Designing a minibinder against a Crp/Fnr family regulator

A surface that mixes nonpolar side chains with charged groups and exposed backbone poses a chemical problem: a binder must exclude water from the former without leaving the latter unpaired. Such a surface was presented by the target here, a Crp/Fnr family transcriptional regulator from an unclassified Bacteroidota organism.

Target sequence: MSLFQSLTDGQLDKINESRFEIRFGAGETLIKQGGPLTHIACLTKGLVKIHIENHGGDCFIMSVVRPMTLIIGPGFLRDNRHHYTVTALTESSACFIQVESFKKVLEENSQFALDMIAFLNKKIIRHYQNIGNLAHKHMQGKLAETLIYLSEDVFQSQEFKSNLSRQDLAELTGLTKESVIRVLKEWKEEGIVDSNSDYFKILNKDSLLKIGRNG

Starting binder, 68 residues in three helices: QSEEERKEFKKESNKLFKEFLKIMSKYDDNGKELSDEEKEEARQILAEYDNLLAKNPEFVDSGEDLFR

This is the structural model for those sequences.
Amino acid sequence: MSLFQSLTDGQLDKINESRFEIRFGAGETLIKQGGPLTHIACLTKGLVKIHIENHGGDCFIMSVVRPMTLIIGPGFLRDNRHHYTVTALTESSACFIQVESFKKVLEENSQFALDMIAFLNKKIIRHYQNIGNLAHKHMQGKLAETLIYLSEDVFQSQEFKSNLSRQDLAELTGLTKESVIRVLKEWKEEGIVDSNSDYFKILNKDSLLKIGRNG
Amino acid sequence: QSEEERKEFKKESNKLFKEFLKIMSKYDDNGKELSDEEKEEARQILAEYDNLLAKNPEFVDSGEDLFR
């Protein structure tokens, strides 16, 4: 899929006219839930988390995102509000583009609009999978799927520094922090996953995959 | 003079952003299917962008400024 492949040089110029860059320190907010959706973001450096707060005050992390990623929330062309928060896990930078410029290009270029729909549908499919994991998997299955996600999708390595605390892992899995700690200790003793602070090394991928599928 | 520096920054960032979008269009699954050469190209574009921003802090906002 080539989301921006169909844009003409003139359309790229329109996007560039409204574009500006922002740097963020670790812990800083790129996008605030509830705020007005006036800009679309493209992550160019660092690592960020996309998360929401539920009515009970609980936090849930939907994803961890690296460059090169377009961050465009479902408030776009709907209520023009942000429905999630994006927070920097490490020093980060992003390009911000006015929604009006982006909307105009979508109106002028039907192939770009089709490609955008496909892009958004891919995000929806990911959310369906997350809902299924939260609703049906047991504690170990949830954490296994999360580590597989981090290893295969986010860091593309069986050994990585996640930049995620145990609380972050709890919010990413829907587990308590205590459950995350306990399962990671068990997996270290069993030689499945070695972990120290935010550093992870998958030692037995076949076992981890089976736990994720069966849990 | 400051305005000339801003125009130069914008010219360079426009160029890098166009390059960024071209390679970003290939990042369907976080770049899993990119060749080693394409991954290196992506790394180089991001590094050049970061260097441009670092050299021109006056034209780059901070996260605190975004909400003011």

All structures and binding outcomes below were predicted by computer, not measured. Each design was made from, and compared with, the best so far, called the baseline. Substituted residues always belong to the binder, and the partners they contact belong to the target.

1. The first design had methionine in place of Tyr49 and alanine in place of Asn51, both in helix 2. Tyr49 had hydrogen-bonded to target Arg19 and Glu21 and touched Cys95; Asn51 had no steady partner. The design ranked level with the baseline and was set aside. Met49 lay against Thr44 instead, suggesting that the tyrosine's hydrogen bonds were dispensable.

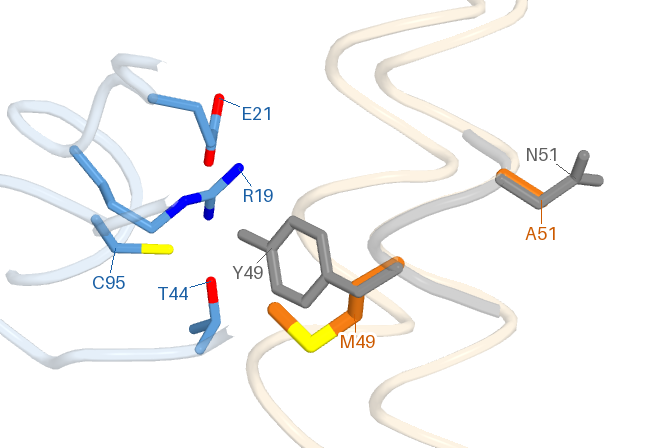
Met49 and Ala51 with target Arg19, Glu21, Thr44 and Cys95; in the close-ups, old side chains are gray, new ones orange and target residues blue. Dashes in these pictures mark polar contacts in a single prediction; the text follows the consensus of the predictions, so the two can differ.

2. In helix 1, alanine replaced Leu21, which had touched target Phe4, and lysine replaced Tyr27, which had rested on Met68. The result was a poorer predicted binder. Ala21 contacted Phe4 and Leu12, but Lys27 only grazed Ser2, and binder Asp28 lost its salt bridge. Either substitution could have reduced the nonpolar surface buried.

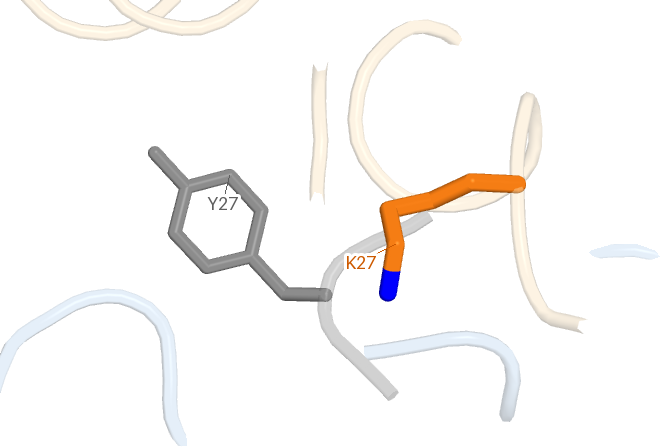
Lysine in place of Tyr27, with the old binder laid onto the new pose and no target residue near enough to draw.

3. Glutamate went in place of Phe9, which had brushed target Glu21, and serine in place of Asp28, which had formed a salt bridge with Lys122. Predicted affinity was far lower. Glu9 found no steady partner, Ser28 scarcely reached Arg66 and Lys122, and binder Lys10 and Ser13 lost their hydrogen bonds to the target. Giving up a charge pair with little in return may have contributed.

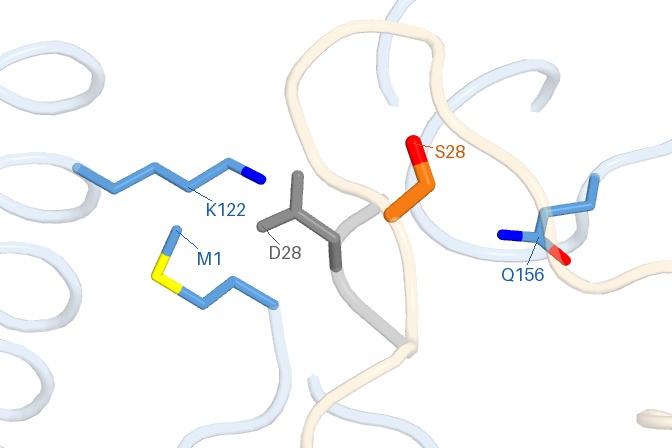
Serine in place of Asp28, with target Met1, Lys122 and Gln156.

4. Tyrosine replaced Ser25, which had lain against target Ser2, and tryptophan replaced Leu46, which had touched Thr44 and Met68. This design was expected to be a much weaker binder. Tyr25 reached Phe4, Thr69 and Leu70, and Trp46 met Thr44 and Pro67, but binder Phe20 lost Cys42 and Thr44. The added bulk probably displaced existing contacts.

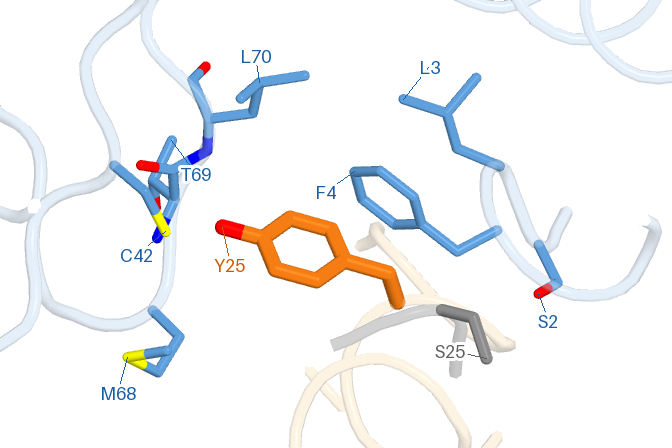
Tyrosine in place of Ser25, with target Ser2, Leu3, Phe4, Cys42, Met68, Thr69 and Leu70.

5. Next came phenylalanine in place of Tyr27, which had rested on target Met68, and aspartate in place of Phe67, which had touched Thr29 from helix 3. Predicted binding was essentially unchanged, and the baseline stood. Phe27 contacted Met68 and Arg66, while Asp67 only skimmed Thr29. Apparently neither the hydroxyl at 27 nor the ring at 67 was needed.

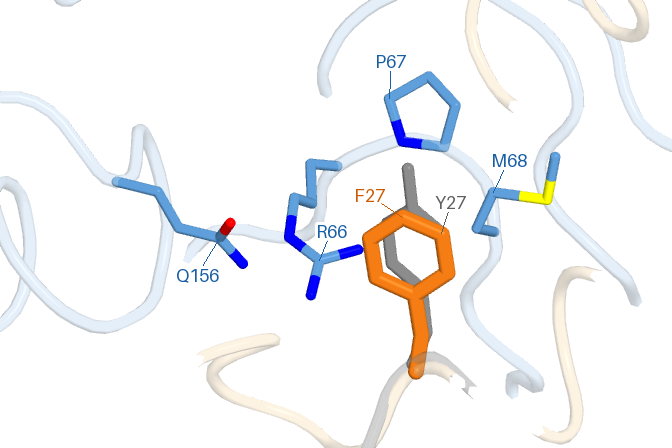
Phenylalanine in place of Tyr27, with target Arg66, Pro67, Met68 and Gln156.

6. Methionine replaced Asp28, the salt-bridge partner of target Lys122, and proline replaced loop residue Asp61, whose backbone had bonded to those of Glu21 and Arg23. The design ranked better and became the baseline, carrying both substitutions forward. Met28 nestled against Leu3, Phe4, Leu70 and Phe119 and bonded to Lys122 through its backbone. Burial in this nonpolar patch, which serine could not offer, plausibly outweighed the lost charge pair. Pro61 kept the bond to Arg23 and may have helped by stiffening the loop.

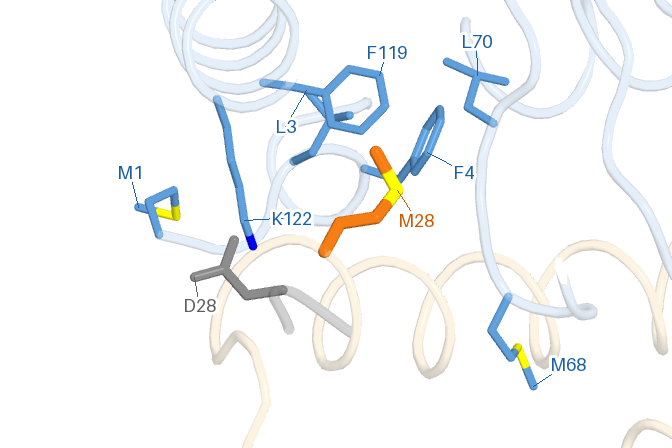
Methionine in place of Asp28, with target Met1, Leu3, Phe4, Met68, Leu70, Phe119 and Lys122.

7. Leucine was put in place of both Phe20, which had covered target Cys42, Thr44 and Met68, and Phe67, by then only brushing Thr29. The pair was predicted to impair binding. Leu20 retained only Met68, which binder Ile23 and Tyr27 no longer reached, and Leu67 had no steady partner. Since position 67 had tolerated aspartate, the lost ring at 20 was the likelier cause.

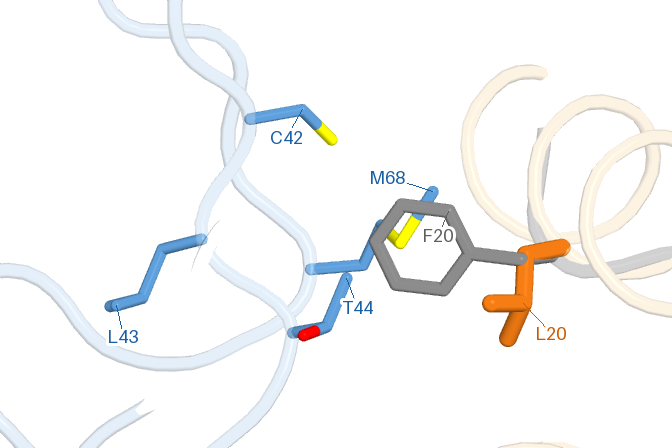
Leucine in place of Phe20, with target Cys42, Leu43, Thr44 and Met68.

8. Isoleucine replaced Phe17, which had sat among target Ile15, Arg19, Cys95 and Ile97, and arginine replaced Glu64, which had lain beside the like-charged Glu28. The design ranked far worse. Arg64 formed a salt bridge with Glu28, but Ile17 hardly reached even Arg19, and binder Phe20 lost Cys42 and Thr44. The shorter side chain seemed unable to fill the ring's space.

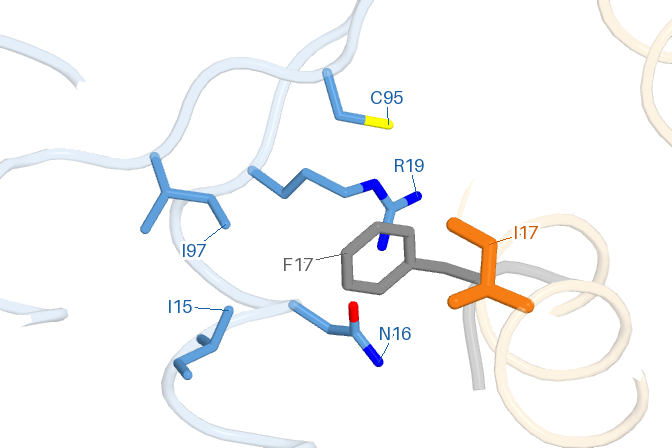
Isoleucine in place of Phe17, with target Ile15, Asn16, Arg19, Cys95 and Ile97.

9. In the loops, valine went in place of Gly31, whose backbone had bonded to target Gln156, and threonine in place of Ser62, which had grazed Ile22 and Arg23. Predicted affinity was higher, and both substitutions entered the baseline. Val31 leaned on Asp153 and Gln156, and binder Met24 gained Leu70, although Met28 lost Phe4. Thr62 remained marginal, so the surface added by valine was the more plausible, though unproven, explanation.

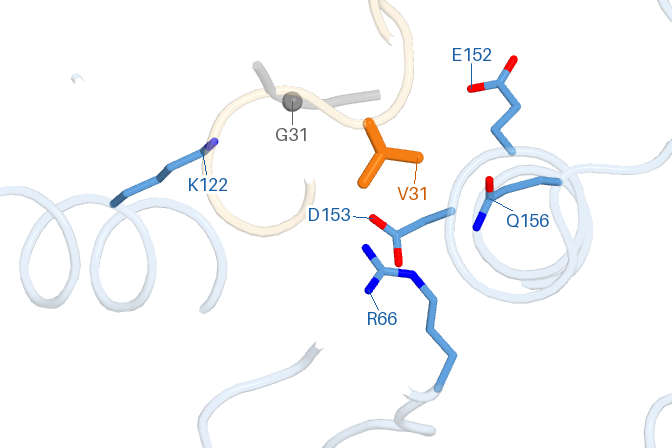
Valine in place of Gly31, with target Arg66, Lys122, Glu152, Asp153 and Gln156.

10. Glycine replaced Phe17, the neighbor of target Ile15, Arg19, Cys95 and Ile97, and arginine replaced Leu53, which had touched Glu21. A much poorer predicted binder resulted. Arg53 paired with Glu21 and bonded to Ser93 but approached the like-charged Lys45. Gly17 made only glancing contact with Asn16 and Arg19, and binder Lys10 lost its hydrogen bonds. As in design 8, a new salt bridge apparently could not offset the missing ring.

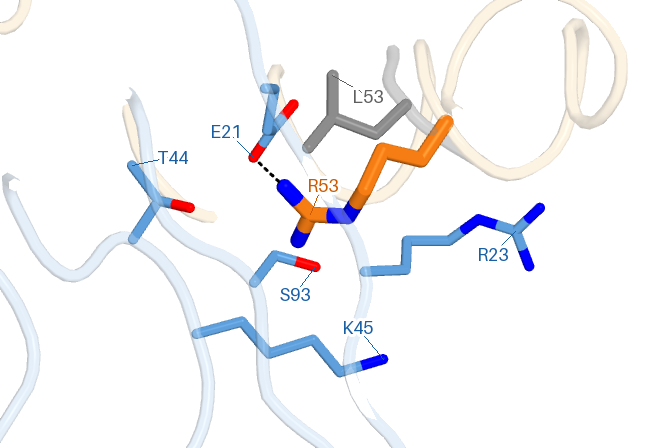
Arginine in place of Leu53, with target Glu21, Arg23, Thr44, Lys45 and Ser93.

11. This design had tyrosine in place of Phe9, which had brushed target Glu21, and leucine in place of Gly63, whose backbone had bonded to that of Arg23. It ranked about the same and was not kept. Tyr9 hydrogen-bonded to Glu21, while Leu63 traded the backbone bond for contact with Ile22, Phe24, Glu28 and Leu30. Gains and losses may have canceled.

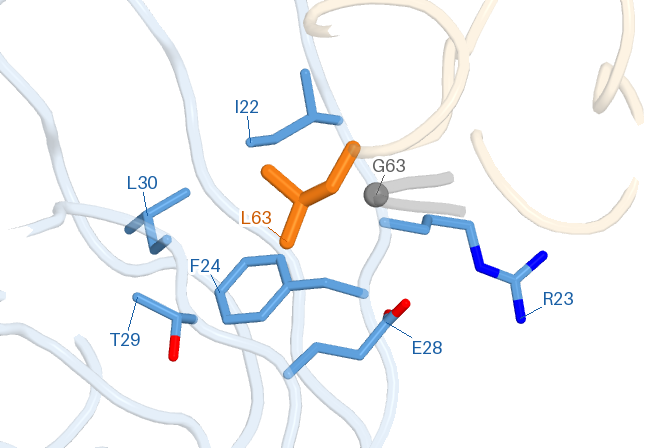
Leucine in place of Gly63, with target Ile22, Arg23, Phe24, Glu28, Thr29 and Leu30.

12. Aspartate replaced Asn14, which had touched target Asn16 and bonded to Arg19, and tyrosine replaced Phe20, which had covered Cys42, Thr44 and Met68. Predicted affinity held steady, as did the baseline. Asp14 formed a salt bridge with Arg19. Tyr20 preserved the ring's contacts and bonded to the backbone of Leu43, Met68 and Thr69. The new bonds perhaps only repaid the cost of stripping water from these polar groups.

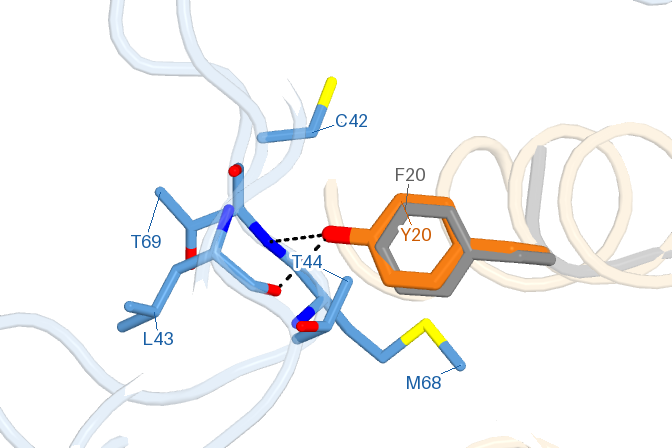
Tyrosine in place of Phe20, with target Cys42, Leu43, Thr44, Met68 and Thr69.

13. Isoleucine went in place of Phe9, which had grazed target Glu21, and arginine in place of Lys10, which had bonded to the backbone of Asn16 and Arg19. The design was expected to be a far weaker binder. Ile9 had no steady partner; Arg10 kept the bonds and lay against the like-charged Arg19. These modest changes did not explain so large a loss, although design 3 had also lacked a ring at position 9.

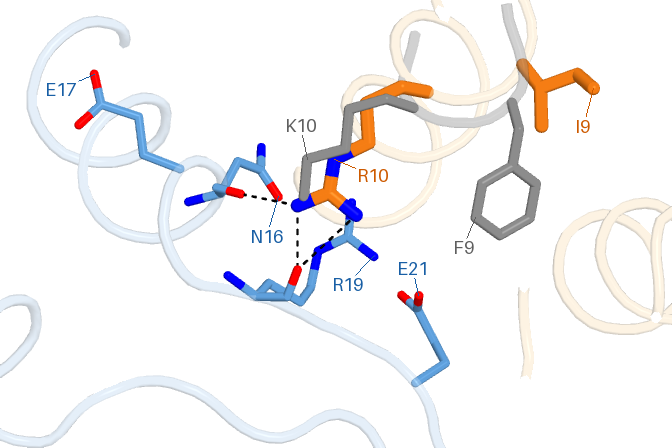
Arginine in place of Lys10 and isoleucine in place of Phe9, with target Asn16, Glu17, Arg19 and Glu21.

14. Tyrosine again replaced Phe20, over target Cys42, Thr44 and Met68, now with glutamate in place of Asp29, whose backbone had bonded to Lys122. The design was neither a better nor a poorer predicted binder and was set aside. Tyr20 repeated its hydrogen bonds, and Glu29 kept the backbone bond while reaching Met1. The hydroxyl at 20 again appeared tolerated without being useful.

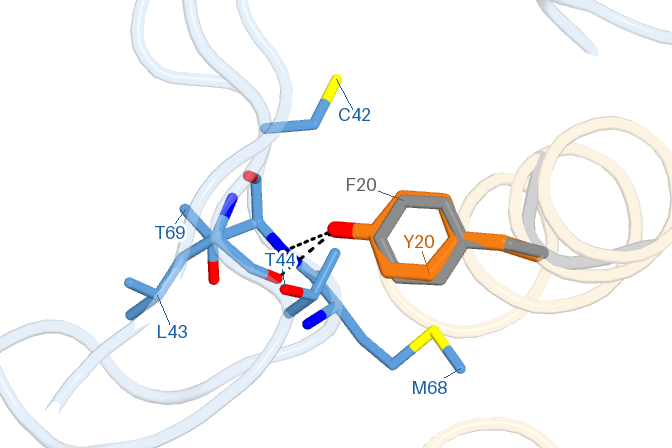
Tyrosine in place of Phe20, with target Cys42, Leu43, Thr44, Met68 and Thr69.

15. Threonine replaced Phe20, which had spanned target Cys42, Thr44 and Met68, and methionine replaced Ser25, which had touched Ser2 and bonded to the backbone of Phe4. Together they were predicted to impair binding severely. Thr20 reached only Met68. Met25 met Phe4, Leu7 and Phe112, while binder Leu21 and Met24 lost Phe4. Both the missing ring and crowding at 25 could have been responsible.

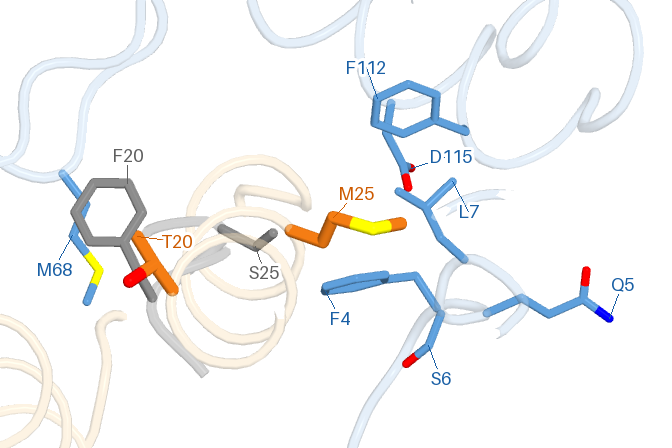
Methionine in place of Ser25 and threonine in place of Phe20, with target Phe4, Gln5, Ser6, Leu7, Met68, Phe112 and Asp115.

16. Lysine went in place of Glu58, a loop residue without a steady partner, and alanine in place of Leu66, which had touched target Ile22. The ranking hardly moved, and neither was kept. Lys58 stayed free, Ala66 still met Ile22, and binder Phe67 gained contact with target Phe20 and Ile22. This edge of the interface seemed forgiving.

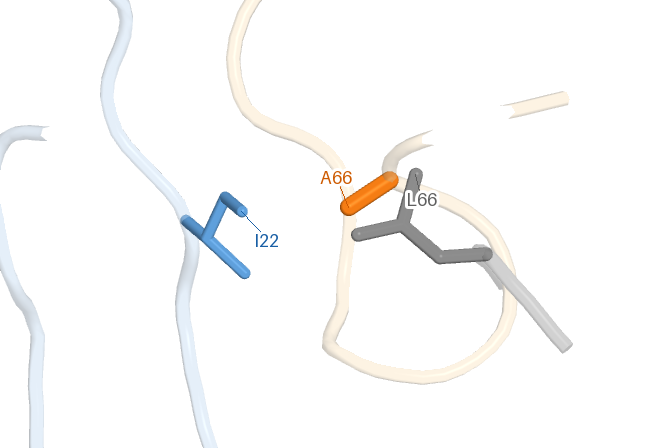
Alanine in place of Leu66, with target Ile22.

The best overall was design 9, which combined Met28, Val31, Pro61 and Thr62 and was expected to be a stronger binder than the starting sequence.

Final sequence: QSEEERKEFKKESNKLFKEFLKIMSKYMDNVKELSDEEKEEARQILAEYDNLLAKNPEFVPTGEDLFR

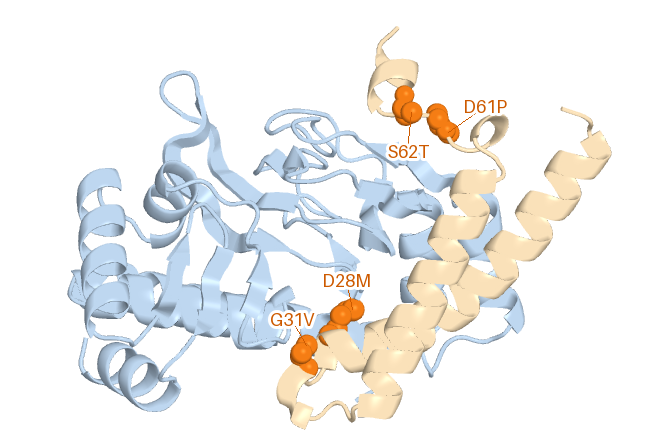
The final complex, with the target pale blue, the binder pale orange and side chains differing from the start as orange spheres.

Because substitutions came in pairs, individual preferences remain inferences. The predictions favored an interface carried by helix 1: phenylalanine at 17 against target Ile15, Arg19, Cys95 and Ile97, and phenylalanine or tyrosine at 20 over Cys42, Thr44 and Met68. They also favored a long nonpolar side chain at 28 reaching Leu70 and Phe119, a small nonpolar one at 31 beside Asp153 and Gln156, and rings at 9 and 27. Pro61 and Thr62 accompanied the gains, while binder positions 49, 58, 63, 66 and 67 tolerated change. The predictions argued against shrinking the side chains at 17 or 20, adding bulk at 25, or relying on new salt bridges to make up for lost nonpolar contact.